User: The target is the IGFBP N-terminal domain of rat serine protease HTR4, and the binder is an antibody Fv.

Target sequence: VSLPCPDACDPTRCPPLPSCSAGSALVPDRCGCCQVCAAVEGQECGGARGRPCVPGLRCGAPFSREPSGRAWLGTCGCA

Starting heavy and light chains: VH: EVQLQQSGAELVKPGASVKLSCTASGFLIWAYQIHWVKQRPEKGLEWIGRIVPLWDIAKYDPKFQDKATITADTSSNTAYLQLSSLTSEDTAVYYCAGQEHLYIQYWGQGTTLTVSS VL: DIQMTQSPASLSASVGETVTITCRASGNIGKLLAWYQQKQGKSPQLLVYNANKLADGVPSRFSGSGSGTQYSLKINSLQPEDFGSYYCQHYRTLPWTFGGGTKLEIK

Structure prediction before any mutation:
């Protein structure tokens, strides 16, 4: 099984960086290549790229299927 | 002030294992990538590998895949390098380094490891 | 894996001279290249990133250039504090690799 990450990282091909919500920060994706905003309480987490929650939150219910059908989305919340 | 503080020098016997530490202050490692680099006097700098603490995913240069284990503990803001089955070839200074975006921004002061009978 | 070939391995120059150190990558690294300075007994320090951008606090007498597989570091008007070792390093893909280093000695 091949890794989902490309062998080369080209910063110009990363998705545009949005402003992160208050309480969030830019973090590396699973490849260590592009930056994503960590999810705060109530925001979607998971998916094919594995968007993490900020420290102290967990990615849990409610769950939904991402539009591609390839992965599950969760919601960041307290335990 | 941003700082990576490494553990003190180690003198160990061949065949043993050692675990080196690298503690960050002034920033939280969960949003960074932590690299380990080996330096022997006549050999320059060698990249060992790195960990993304947020994901608990480490990657290694193939040369170190069976020698090194990189871990991190975000609660103590500390990354670790464990070296196993030590030989004289492992005698070196080991640096940890912090990557914020695409390149290394911060370096620790280095830890000298001496492997001797 | 991409290998970095750095030259020269050692270099002597007088204060006030201009020196150039070069690095060649075995494959295109798209300017994803850093230069580090390491003084005797100290850890490396970042000088240049993305081939030609100076890190904060680095004097303007340092400059980086290059693209594709060929890169250089230029030090104008060499000062006594510039002696030490210099390393290039690519961050295009894992594993990351360093050049072999250049020891710069002041005459």
């Amino acid at each position: 099984v091949s890794l989902p990450c490309p062998d080369a990282c080209d910063p110009t091909r990363c998705p545009p960086l949005p402003s992160c919500s208050a309480g969030s920060a830019l973090v590396p994706d699973r490849c260590g290549c592009c930056q994503v905003c960590a999810a705060v309480e109530g925001q979607e987490c998971g998916g094919a790229r594995g968007r993490p929650c900020v420290p102290g939150l967990r990615c849990g219910a409610p769950f939904s299927r991402e539009p591609s059908g390839r992965a599950w989305l969760g919601t960041c919340g307290c335990a | 002030e941003v700082q990576l503080q490494q553990s003190g020098a180690e003198l160990v016997k061949p065949g043993a294992s050692v675990k080196l530490s690298c503690t960050a202050s002034g920033f939280l490692i969960w949003a960074y990538q932590i690299h380990w680099v080996k330096q022997r006097p006549e050999k320059g700098l060698e990249w060992i590998g790195r960990i993304v603490p947020l994901w608990d995913i480490a990657k290694y240069d193939p040369k170190f895949q069976d020698k090194a284990t990189i871990t991190a503990d975000t609660s103590s803001n500390t990354a670790y390098l464990q070296l196993s089955s030590l030989t004289s070839e492992d005698t070196a200074v080991y640096y940890c380094a912090g990557q914020e975006h695409l390149y290394i921004q911060y370096w620790g002061q280095g830890t000298t490891l001496t492997v001797s009978s | 894996d991409i290998q970095m070939t750095q030259s020269p391995a050692s270099l002597s120059a007088s204060v006030g001279e201009t020196v150039t150190i070069t690095c060649r990558a075995s494959g295109n690294i798209g300017k994803l290249l850093a230069w580090y300075q390491q003084k005797q007994g100290k850890s490396p320090q970042l000088l240049v990133y993305n081939a030609n951008k100076l890190a904060d606090g680095v004097p303007s007498r340092f400059s980086g250039s290059g693209s594709g597989t060929q890169y250089s570091l230029k030090i104008n008007s060499l000062q006594p504090e510039d002696f030490g070792s210099y390393y290039c390093q690519h961050y295009r893909t894992l594993p990351w690799t360093f050049g072999g280093g250049t020891k710069l000695e002041i005459k």

Where is the site?

Reply: It covers target loops at D7 to D10, D29 to C33 and G50 to P55, strand residues L26 to P28 and Q35, helical P11, and nearby A25 and A38. Numbering runs sequentially along each chain rather than following an antibody scheme. All structures and outcomes here are computed, not measured.

User: Heavy R50, in CDR-H2, hydrogen-bonds to the backbone of target C31. Is R50→I predicted to strengthen the binder's hold?

Reply: No, predicted binding gets weaker, and the model cannot place the binder reliably. Isoleucine's side chain cannot form that bond, which may help anchor the loop. The starting design remains the baseline.

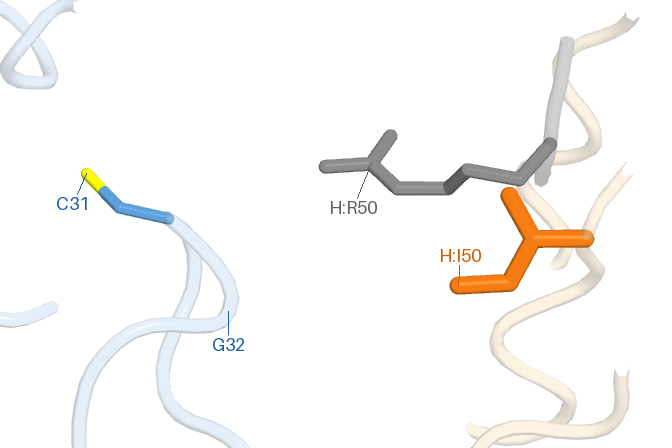
Heavy R50→I near target C31 and G32, with the old side chain in gray, the new one in orange and target residues in blue. These views use one predicted model apiece and draw its polar contacts as dashes; the text follows the consensus of the predictions, so the two can differ.

User: Heavy W30, in CDR-H1, lies against target V27, A38 and P55. How would W30→V change modelled engagement?

Reply: It weakens modelled engagement, again leaving the binder's position uncertain. Valine is probably too small to span the nonpolar patch that tryptophan covers. W30 stays.

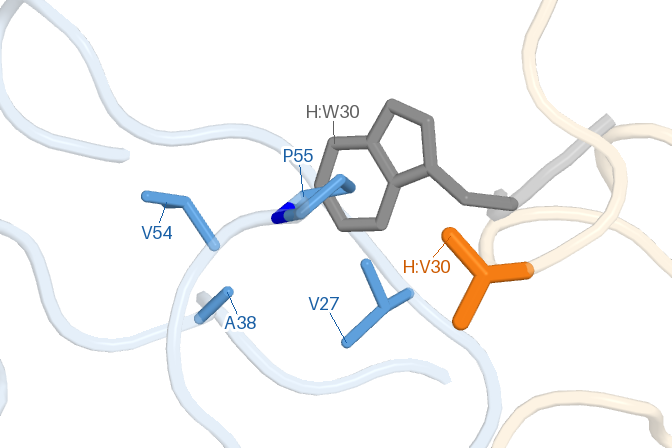
Heavy W30→V beside target V27, A38, V54 and P55.

User: Heavy E100, in CDR-H3, only grazes target Q35. Does E100→Y weaken the predicted interaction?

Reply: No, the predicted interaction tightens. Y100 hydrogen-bonds to the backbone of target L26, and heavy H101 settles against target L17 and Q35, though light T93 leaves target A8. A large neutral ring may suit this edge better than a little-used charge. This variant becomes the baseline.

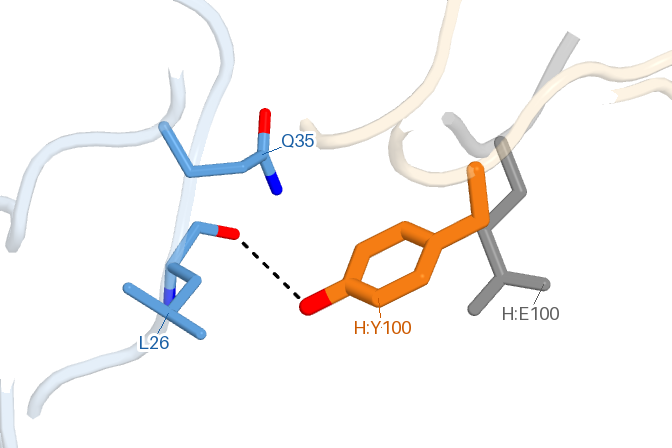
Heavy E100→Y with target L26 and Q35.

User: Heavy V52, in CDR-H2, rests on target P28. Is V52→L expected to enhance or reduce affinity?

Reply: It is expected to enhance it. L52 keeps P28 and also reaches target R30 and G32, so its extra length probably fills space along that loop.

Elsewhere, heavy W30 trades target A38 for A25, heavy L54 gains target P55, and light R92 gains a hydrogen bond to the backbone of target C9. R92 loses a salt bridge to target D10, and heavy Y100 loses its bond to L26. The baseline now carries Y100 and L52.

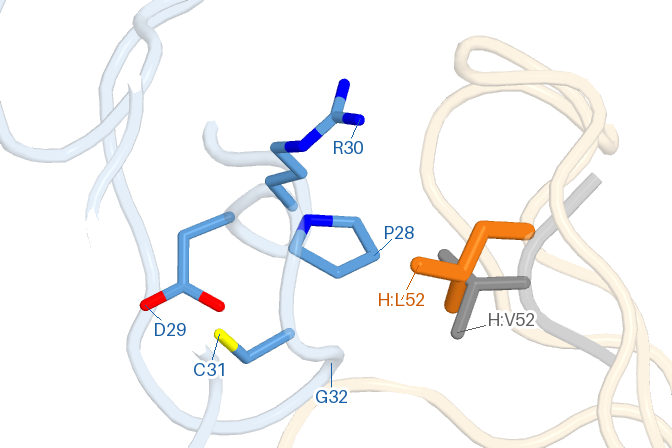
Heavy V52→L beside target P28 through G32.

User: With heavy L52 touching target P28, R30 and G32, does L52→F strengthen the predicted hold?

Reply: No, predicted binding gets much weaker, and no dependable arrangement of the complex emerges. The rigid ring is probably too bulky for the space, so L52 stays.

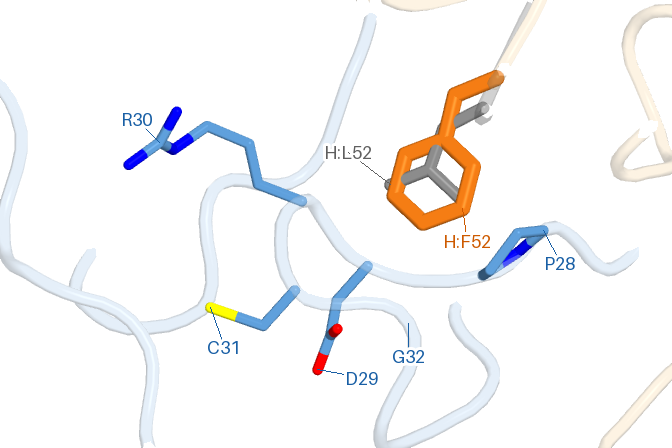
Heavy L52→F beside target P28 through G32.

User: How would heavy L52→T, replacing the same leucine, change modelled engagement?

Reply: It weakens modelled engagement. T52 keeps only target P28. Heavy R50 picks up target G32, but the contacts with target A25, P55 and C9 that arrived with leucine are lost. Short, polar threonine seems unable to fill the space, and the baseline stands.

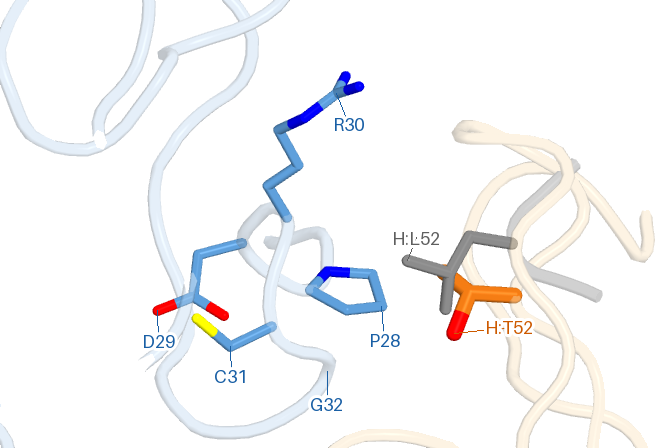
Heavy L52→T beside target P28 through G32.

User: Does heavy L52→I, at that same spot against the loop, weaken the predicted interaction?

Reply: Yes, it weakens the predicted interaction on this baseline. I52 touches only target P28. Heavy Y100 regains its bond to target L26, but heavy L54 loses target P55 and heavy H101 loses target L17. Isoleucine branches nearer the backbone, like valine and threonine, which may limit its reach. Leucine is kept.

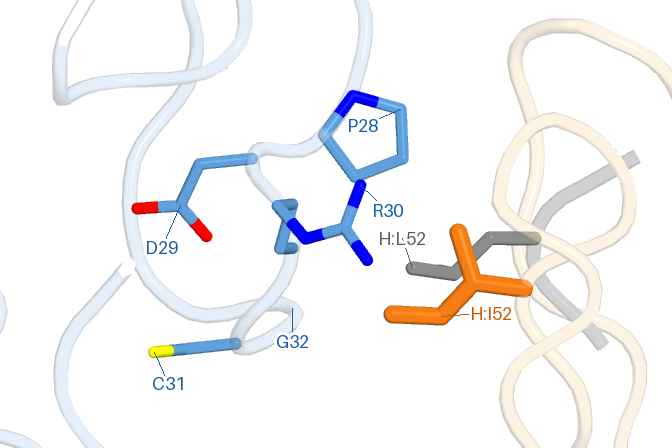
Heavy L52→I beside target P28 through G32.

User: In the baseline, light T93 in CDR-L3 hydrogen-bonds to the backbone of target D7 and touches A8. Is T93→S expected to enhance or reduce affinity?

Reply: Neither is expected. S93 keeps A8 and loses the hydrogen bond, suggesting that the bond contributes little. T93 stays.

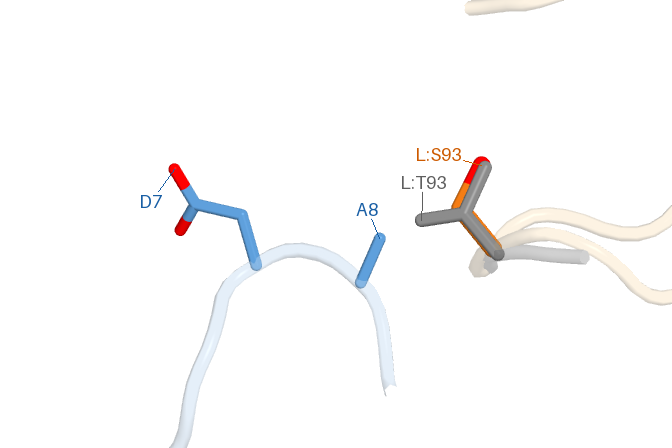
Light T93→S with target D7 and A8.

User: Heavy A31, in CDR-H1, skims target A25 through P28. Does A31→E strengthen the predicted hold?

Reply: No, predicted binding stays roughly where it is. E31 leans on target A25, but that stretch has no positive side chain to pair with, which may be why little changes. The swap is not adopted here.

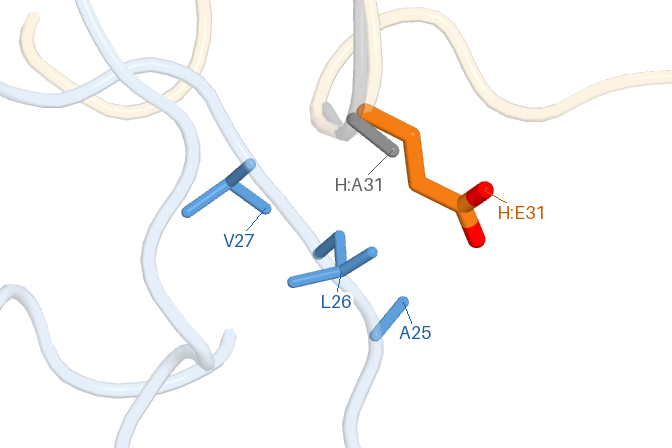
Heavy A31→E near target A25, L26 and V27.

User: Heavy H101, in CDR-H3, sits against target L17 and Q35. How would H101→G change modelled engagement?

Reply: It leaves modelled engagement about the same. Glycine only brushes Q35, so the histidine's contacts appear dispensable. The baseline is unchanged.

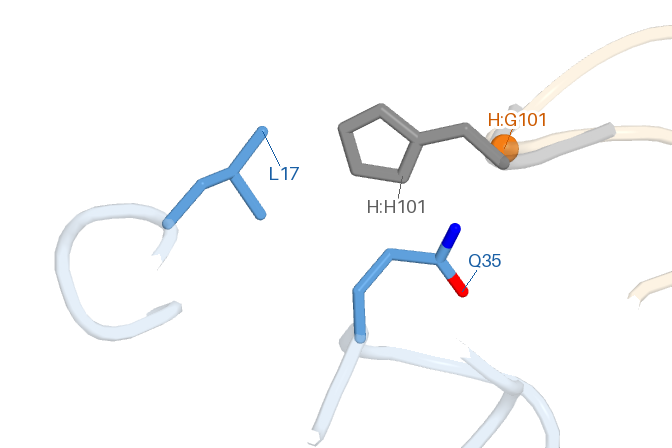
Heavy H101→G with target L17 and Q35.

User: Take heavy A31→E, L54→I and H101→G together. A31 and H101 sit as before, and L54, in CDR-H2, covers target V27, P52 and P55. Does the combination weaken the predicted interaction?

Reply: No, the predicted interaction tightens. E31 rests on target A25, I54 keeps leucine's partners, and G101 hardly meets target Q35. The contacts do not explain the gain. The swaps at 31 and 101 are each neutral alone, but L54→I is not tested separately, so credit belongs to the set. All three enter the baseline.

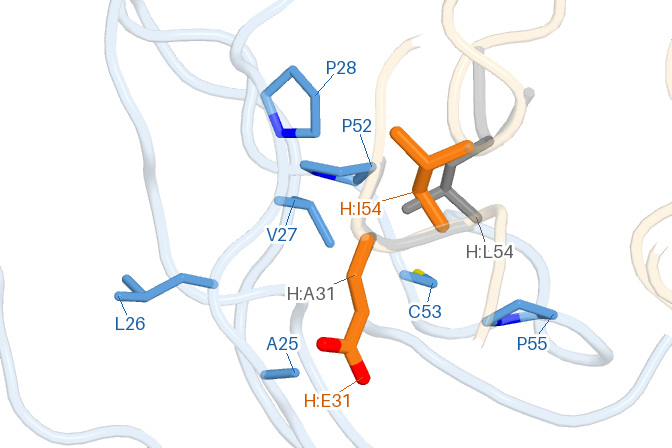
Heavy L54→I and A31→E near target A25 through P28, P52, C53 and P55.

User: Heavy L102, in CDR-H3, rests on target P11. Is L102→F expected to enhance or reduce affinity?

Reply: It is expected to do neither. F102 keeps P11 and adds target C9 and C14. There seems to be room for a ring, but the wider contact brings no clear benefit, so L102 stays.

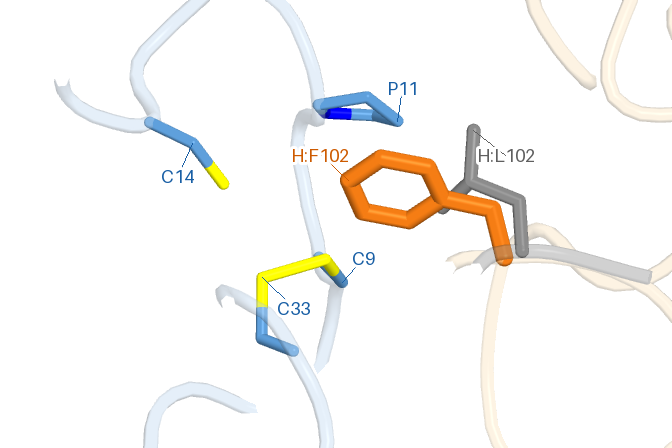
Heavy L102→F among target C9, P11, C14 and C33.

User: Heavy L52 still touches target P28, R30 and G32. Does L52→E strengthen the predicted hold?

Reply: No, predicted binding gets much weaker. E52 keeps only P28 and forms no salt bridge with R30. The binder shifts, heavy Q33 loses its hydrogen bond and packing with G32, and light R92 loses its bond to target C9. Burying a charge in this snug space is the likely cost. L52 stays.

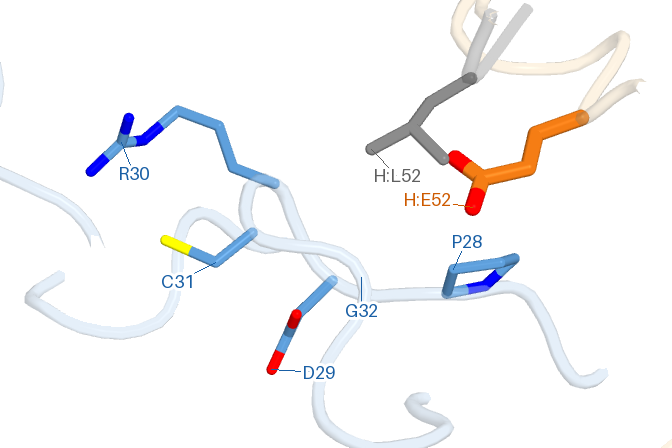
Heavy L52→E beside target P28 through G32.

User: Heavy I54 covers target V27, P52 and P55, while heavy Y100 lightly touches target L26 and Q35, and heavy G101 grazes Q35. How would I54→Q, Y100→V and G101→N together change modelled engagement?

Reply: They weaken modelled engagement greatly. Q54 keeps P52 and hydrogen-bonds to the backbone of target C53, but gives up V27 and P55. V100 and N101 make no lasting contact. Heavy L52 also loses target P28, and heavy framework residue T74 loses P55. Reduced nonpolar coverage is a plausible cause, though no single swap can be blamed. None is kept.

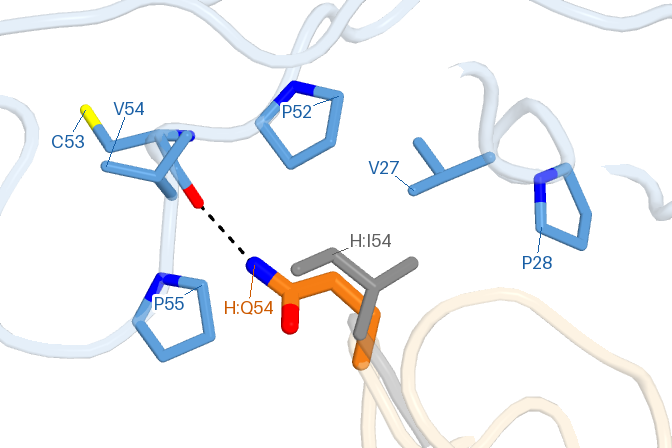
Heavy I54→Q near target V27, P28 and P52 through P55.

User: On the present baseline, with heavy L52 against target P28, R30 and G32, does L52→I weaken the predicted interaction?

Reply: No, this time the predicted interaction is essentially unaffected. I52 again touches only P28, and heavy T74 loses target P55, but the other contacts hold. Leucine's edge over isoleucine appears to depend on the surrounding residues. The baseline keeps L52.

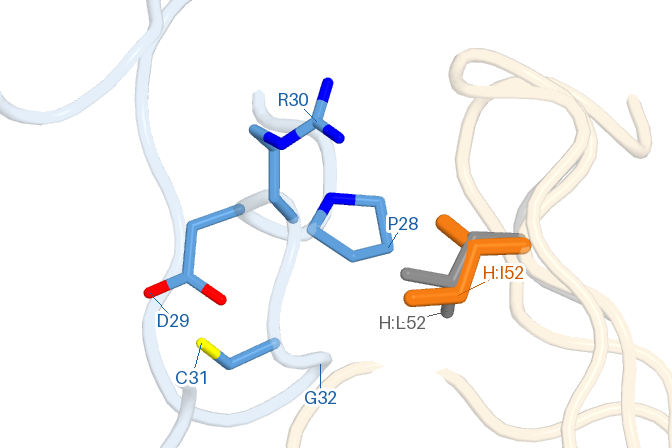
Heavy L52→I beside target P28 through G32.

User: Light T93 now touches just target A8. Is T93→H expected to enhance or reduce affinity?

Reply: Neither is expected. H93 finds no consistent partner, light R92 gains contact with target D10, and heavy T74 loses target P55. As with serine, the result suggests a tolerant position. T93 stays.

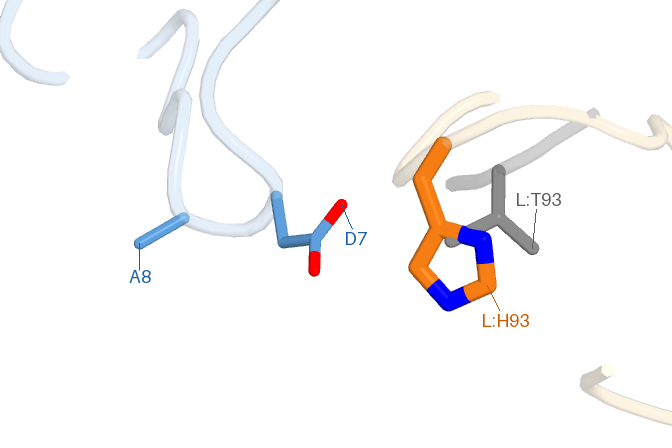
Light T93→H with target D7 and A8.

User: Which design is best overall?

Reply: The baseline carrying heavy A31→E, V52→L, L54→I, E100→Y and H101→G, with its light chain unchanged. It is predicted to bind far better than the start, and its interface is modelled with confidence.

Final sequences: VH: EVQLQQSGAELVKPGASVKLSCTASGFLIWEYQIHWVKQRPEKGLEWIGRILPIWDIAKYDPKFQDKATITADTSSNTAYLQLSSLTSEDTAVYYCAGQYGLYIQYWGQGTTLTVSS VL: DIQMTQSPASLSASVGETVTITCRASGNIGKLLAWYQQKQGKSPQLLVYNANKLADGVPSRFSGSGSGTQYSLKINSLQPEDFGSYYCQHYRTLPWTFGGGTKLEIK

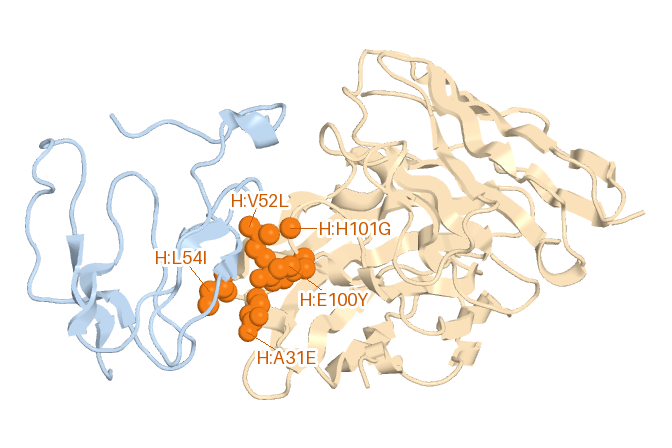
The whole final complex, with the target in pale blue, the binder in pale orange and side chains that differ from the start as orange spheres.

User: What does this target want from a binder?

Reply: The predictions favor nonpolar coverage of target V27, P28, P52 and P55, supported by hydrogen bonds to the target backbone. That means a large ring at heavy 30 and a medium aliphatic side chain at heavy 52, preferably leucine. Isoleucine at heavy 54 belongs to the best combination. Tyrosine is favored over glutamate at heavy 100, even though its hydrogen bond does not persist.

Heavy R50 is worth keeping for its bond to target C31. Heavy Q33, heavy W55 and light R92 bond to the backbone of target G32, P28 and C9 respectively, but are not tested by swaps. Heavy L102 and light L32 cover target P11.

Heavy 31, 101 and 102 and light 93 tolerate the single swaps tried. The predictions argue against shrinking heavy W30, removing the hydrogen-bonding side chain of heavy R50, or putting an aromatic, polar or acidic residue at heavy 52.